Target, the nicotinamide-nucleotide amidohydrolase PncC from an Oscillospiraceae bacterium: MKILGVREETLLQYGAVSPETANEMAAGVRRISGADIGVSVTGIAGPGGGSGEKPVGLVYIGIDSKGLTETVKLTLSRGYQNERDMIRYTASLYALHGILRAADSL

Starting design, a 71-residue minibinder: QIDIEALFEGLDGVSDEERRAFVAEYRRVARKAAEKYGRDEEEAEEIIAAGLKQLLQSDDDIVIFALKFEN

This is the structural model for those sequences.
């Protein structure tokens, strides 16, 4: 987290699974690498790790580029068993859509 | 060279239809990125696939990657 420039205050206040952290990670990885697009995906694919406030299926995607900075919130659990693969698939697809929007921006 | 279709091995909850739709979308996005950033399309595909490998095959709660298309 520190090497990405994620602020300790952000992690303490919002946690790792949050739009604030996702945004800082995406911006940080882009800055460190000199890349065109930074992408972060933070969330809870399950089957464990969820809570009432941050349930399984909660995912934030950060997209950072010269022409576009955004976060995407996803709530992916449908209450079925064995959703991990579908949560990872769907998060990856939305990350692709974010990459497309960043490439299309201007 | 990453085989994008091989990334779905072990993802038992993803149907063949969903896999094919993902691969189609991936190629469309790579083509757009190649056009935008002046990169060869096959190289853009490889850049994106490396990031997707982290997303599809990582057990971590957090996945982070960067895409550098411009030379």
């Amino acid at each position: 987290m520190k090497i990405l420039g994620v602020r300790e205050e952000t992690l303490l206040q919002y946690g790792a699974v949050s739009p604030e952290t996702a945004n800082e990670m995406a911006a940080g990885v882009r800055r460190i690498s000199g890349a065109d697009i930074g992408v972060s995906v933070t969330g809870i694919a399950g089957p464990g790790g969820g809570s009432g406030e941050k349930p399984v299926g909660l995912v934030y995607i950060g997209i950072d580029s010269k022409g576009l900075t955004e976060t995407v919130k996803l709530t992916l659990s449908r209450g079925y068993q064995n959703e991990r693969d579908m949560i990872r698939y769907t998060a990856s697809l939305y990350a692709l859509h974010g990459i497309l929007r960043a490439a299309d921006s201007l | 060279q990453i085989d994008i279709e091989a990334l779905f091995e072990g993802l038992d909850g993803v149907s063949d239809e969903e896999r094919r739709a993902f691969v189609a979308e991936y190629r469309r996005v790579a083509r757009k990125a190649a056009e935008k950033y002046g990169r060869d399309e096959e190289e853009a595909e490889e850049i994106i696939a490396a990031g997707l490998k982290q997303l599809l095959q990582s057990d971590d709660d957090i996945v982070i990657f960067a895409l550098k298309f411009e030379n």

The site combined a target strand, D36 to I44, with a helical face running from R84 to D104. The binder paired its own strand with the former and laid helices against the latter. All structures and outcomes described here were computed, not measured.

Step 1 combined E to R at position 18 with F to A at position 65, and the modelled interface deteriorated sharply. R18, in the binder's second helix, added contact with target M86. In the binder's strand, A65 kept the backbone hydrogen bond to target V39 but lost the ring's packing against V39 and I99. That loss was the likelier cause, although neither edit was tested alone.

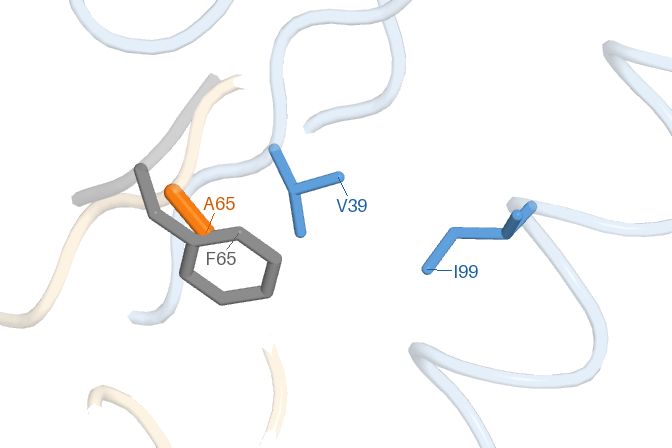
F to A at position 65 beside target V39 and I99, with the old side chain gray, the new one orange and target residues blue. Only one of the repeated predictions is pictured each time, with dashes for its possible hydrogen bonds; the discussion ignores those that don't recur across predictions.

Step 2, F to A at position 69, came out far behind in the prediction. This loop residue and its binder neighbor E70 both lost backbone hydrogen bonds to target D36, suggesting that the ring had helped position the tail.

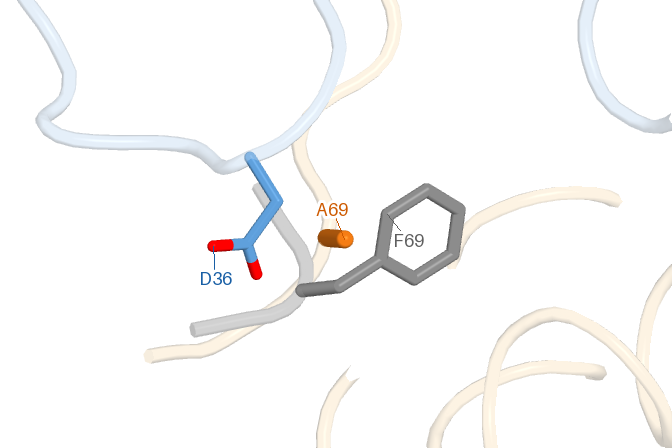
F to A at position 69 near target D36, with the old binder laid onto the new pose.

Step 3 changed L to N at position 52 and was expected to give a much weaker binder. The leucine, in the third helix, had only grazed target S92, yet the variant could not be placed reliably. A polar side chain may have disturbed the binder's own core.

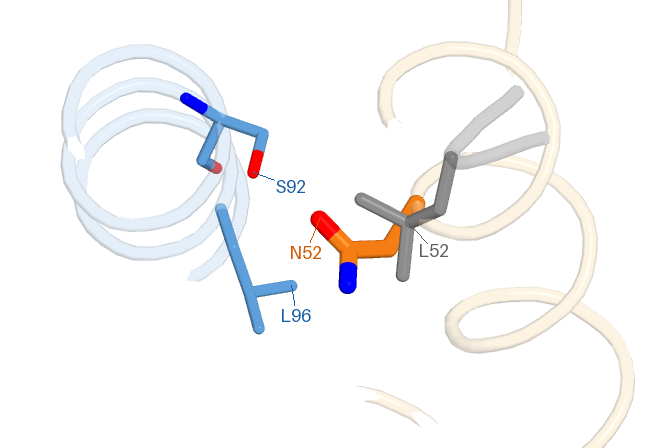
L to N at position 52, with target S92 and L96.

Step 4, Y to K at position 37, came out behind in the prediction. The lysine, in the second helix, formed a salt bridge with target D36 but lacked the tyrosine's contact with target A103, and binder E70 lost its bond to D36. The new charge pair apparently did not repay those losses.

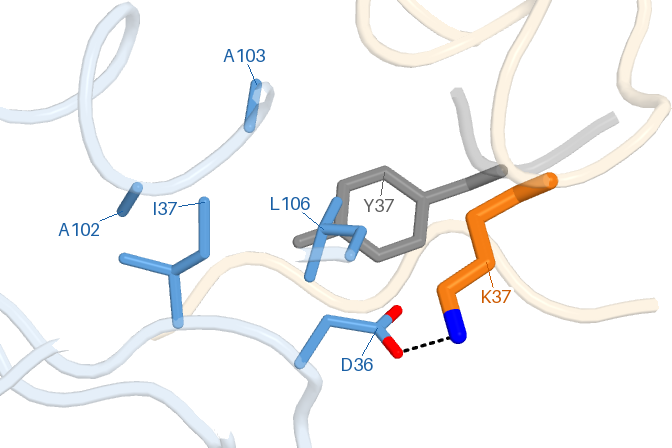
Y to K at position 37 among target D36, I37, A103 and L106.

With K to E at position 32 in step 5, the modelled interface deteriorated greatly. From the second helix, the lysine had rested against target L100 and A103 and formed a salt bridge with D104. The variant had no dependable binding arrangement, plausibly because glutamate repelled that aspartate.

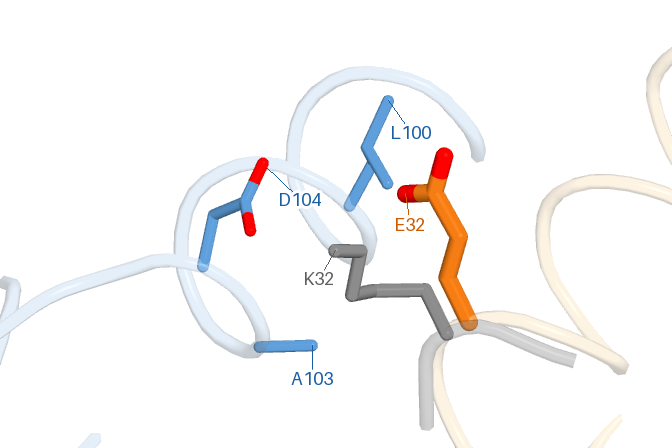
K to E at position 32 near target L100, A103 and D104, with the variant laid onto the earlier design's pose.

Step 6, I to V at position 48, left the prediction about level. Either side chain, in the third helix, merely brushed target L96, so the missing methyl group probably mattered little. The starting design remained the current lead.

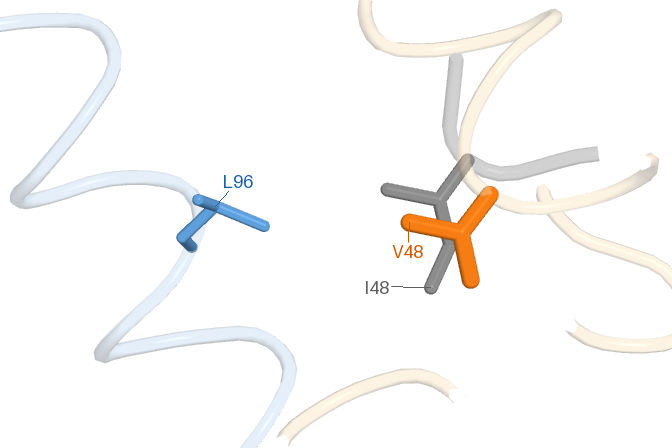
I to V at position 48 beside target L96.

In step 7, I to Q at position 64, the modelled interface improved. On the binder's strand, glutamine preserved the contacts with target L4, M25 and V29, reached S40, and hydrogen-bonded to the backbones of L4 and M25. Its amide seemingly satisfied polar groups that isoleucine could only cover. This variant became the current lead.

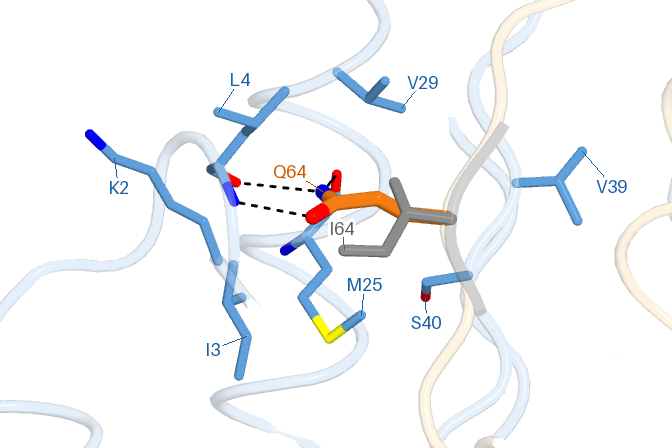
I to Q at position 64 among target L4, M25, V29 and S40.

Step 8 paired I to L at position 48 with F to Y at position 69 and fell far behind the current lead in the prediction. L48 settled against target L96 and Y69 kept the backbone bond to target D36, while binder E25 lost a hydrogen bond to target H97. These contacts did not explain so large a drop or show which edit caused it.

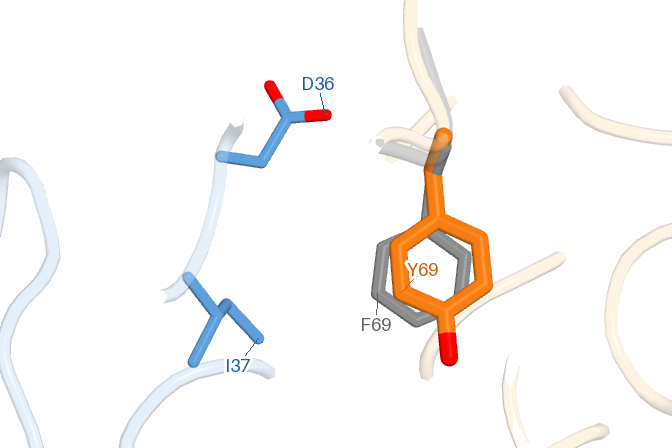
F to Y at position 69 beside target D36 and I37.

Step 9, D to G at position 61, made little predicted difference and was not kept. In the loop before the binder's strand, glycine gave up a salt bridge to target R84 and contacts with A45 but retained the backbone pairing with G43. The side chain therefore seemed dispensable.

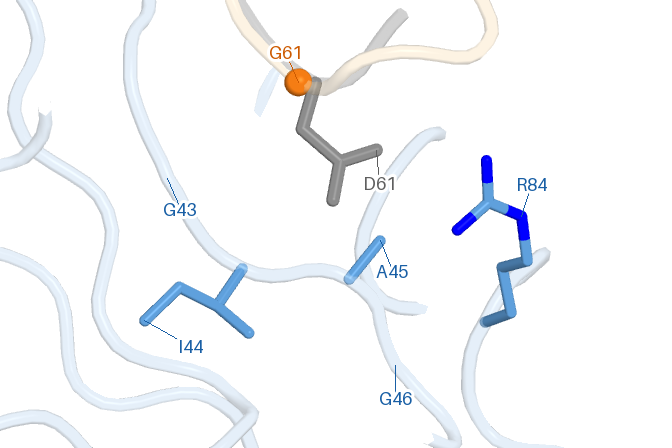
D to G at position 61, with target G43, A45 and R84.

A much weaker binder was expected from step 10, L to F at position 67. The strand residue kept its backbone bonds to target D36 and I37, still touched I37 and I99, and now reached V39. The contacts alone did not explain the decline; the rigid ring may have fitted the space poorly.

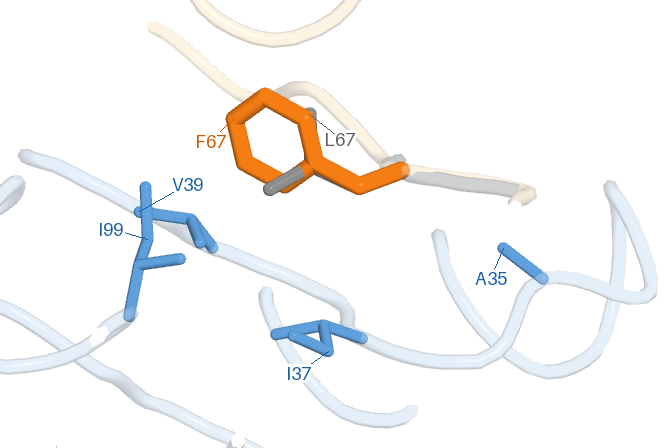
L to F at position 67 among target I37, V39 and I99.

Step 11, K to M at position 32, roughly tied with the current lead in the prediction and was set aside. Methionine lay against target L100 and A103 without the salt bridge to D104. Read alongside step 5, this suggested that the position tolerated a neutral chain but not a negative one.

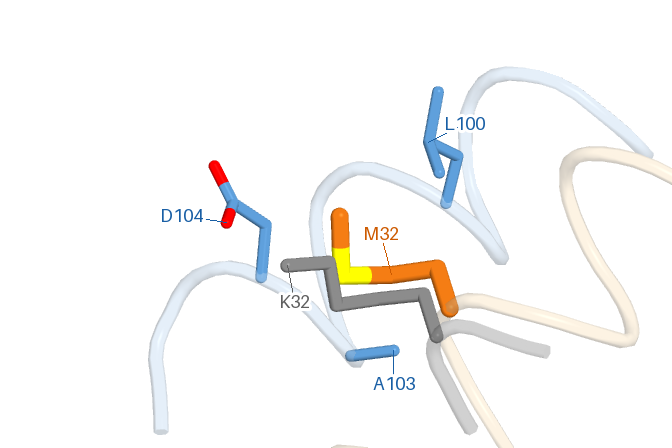
K to M at position 32 near target L100, A103 and D104.

Step 12 joined V to T at position 63 with L to A at position 67, and the modelled interface deteriorated. Both strand residues kept their backbone bonds, but A67 no longer nestled against target I37 and I99. Lost hydrophobic contact was a plausible cause, though T63 may have contributed.

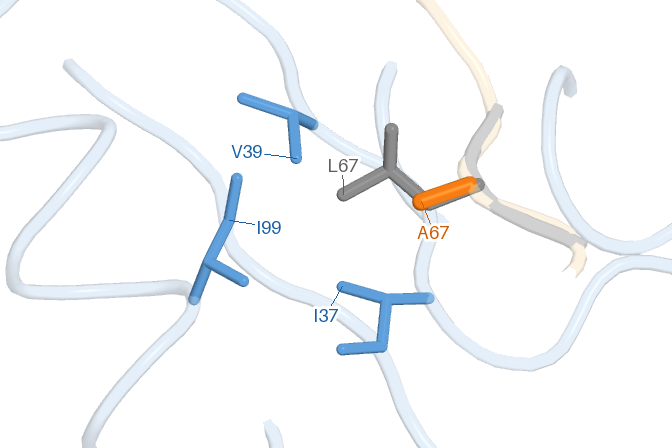
L to A at position 67, with target I37, V39 and I99.

In step 13, V to G at position 29 came out far behind in the prediction. The binder's valine had sat among target L96, I99 and L100, whereas glycine only skimmed L100. The edit probably left a hydrophobic gap and may also have loosened the second helix.

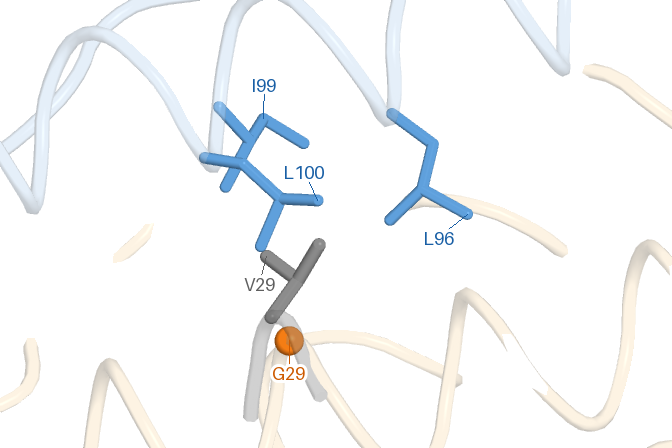
V to G at position 29 facing target L96, I99 and L100.

Step 14, E to D at position 25 with L to A at position 55, was expected to yield a weaker binder. In the second helix, D25 still hydrogen-bonded to target H97 but lost the packing against L96 and H97. In the third, A55 lost leucine's close fit against target V41 and S92. Either shortening could have been responsible.

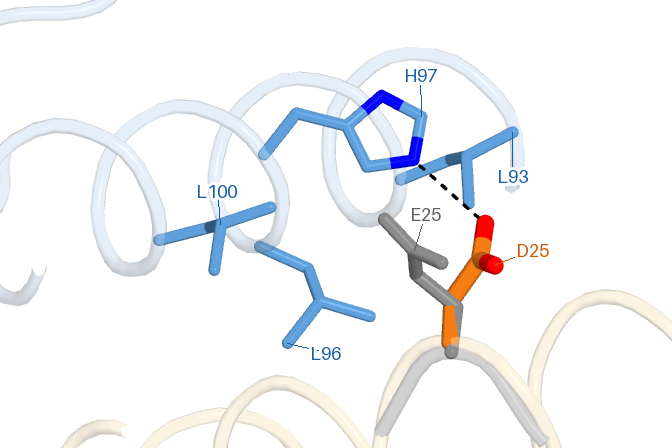
E to D at position 25 near target L93, L96, H97 and L100.

Step 15 combined K to M at position 32 with L to V at position 55, and the modelled interface held about steady. M32 touched target L100, while V55 preserved contact with target V41 and S92 and added a backbone bond to R88. Valine seemed large enough here, but the current lead was retained.

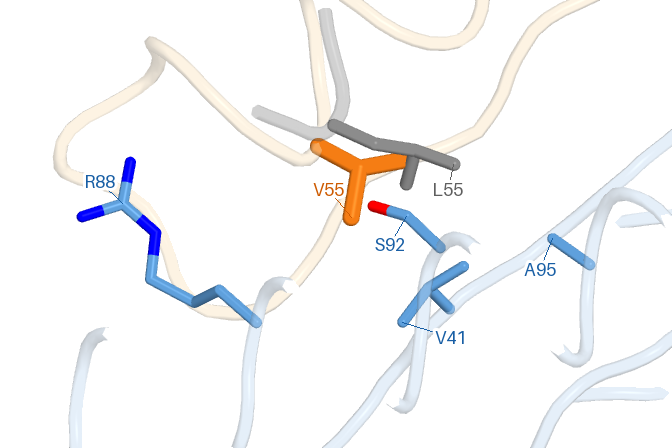
L to V at position 55 among target V41, R88 and S92.

Step 16, F to L at position 8 with D to S at position 12, came out ahead in the prediction. L8, in the first helix, maintained contact with target Y89. In the following loop, D12 had scarcely met target D85 in the current lead, whereas S12 hydrogen-bonded to it through backbone and side chain. A hydroxyl should suit that acidic partner better than another carboxylate, although the edits were not separated. Both were kept.

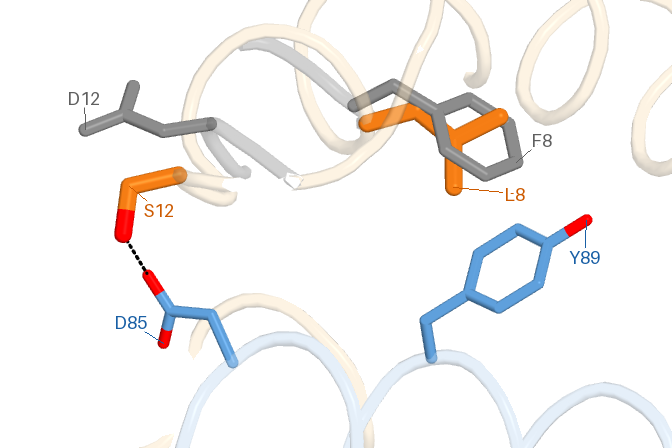
D to S at position 12 and F to L at position 8, with target D85 and Y89.

The best design overall carried L8, S12 and Q64 and was expected to be a much stronger binder than the starting design: QIDIEALLEGLSGVSDEERRAFVAEYRRVARKAAEKYGRDEEEAEEIIAAGLKQLLQSDDDIVQFALKFEN

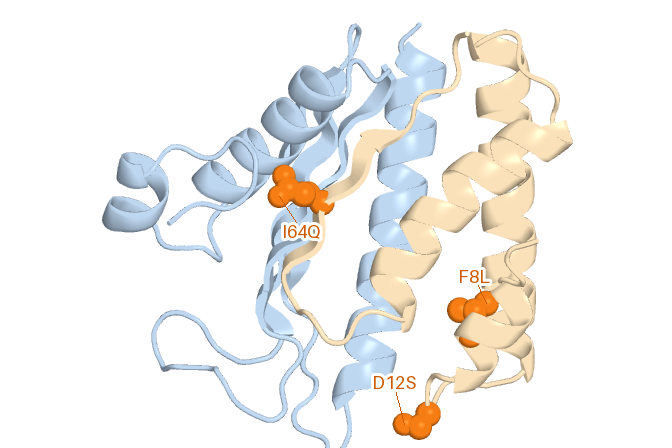
The final complex, with the target pale blue, the binder pale orange and side chains that differ from the start as orange spheres.

Against this target, the predictions favored backbone pairing through binder positions 61, 63, 65 and 67, with a glutamine at 64 that could both pack and hydrogen-bond. They favored keeping hydrophobic side chains: valine at 29, leucine at 52 and 67, leucine or valine at 55, and phenylalanine at 69 and probably 65. Tyrosine was preferred to lysine at 37. Facing the target's aspartates, they accepted lysine or methionine at 32 and favored serine at 12, tested only alongside leucine at 8. They disfavored a negative charge opposite target D104, a polar residue at 52, an aromatic ring at 67, and trimming hydrophobic anchors to alanine or glycine.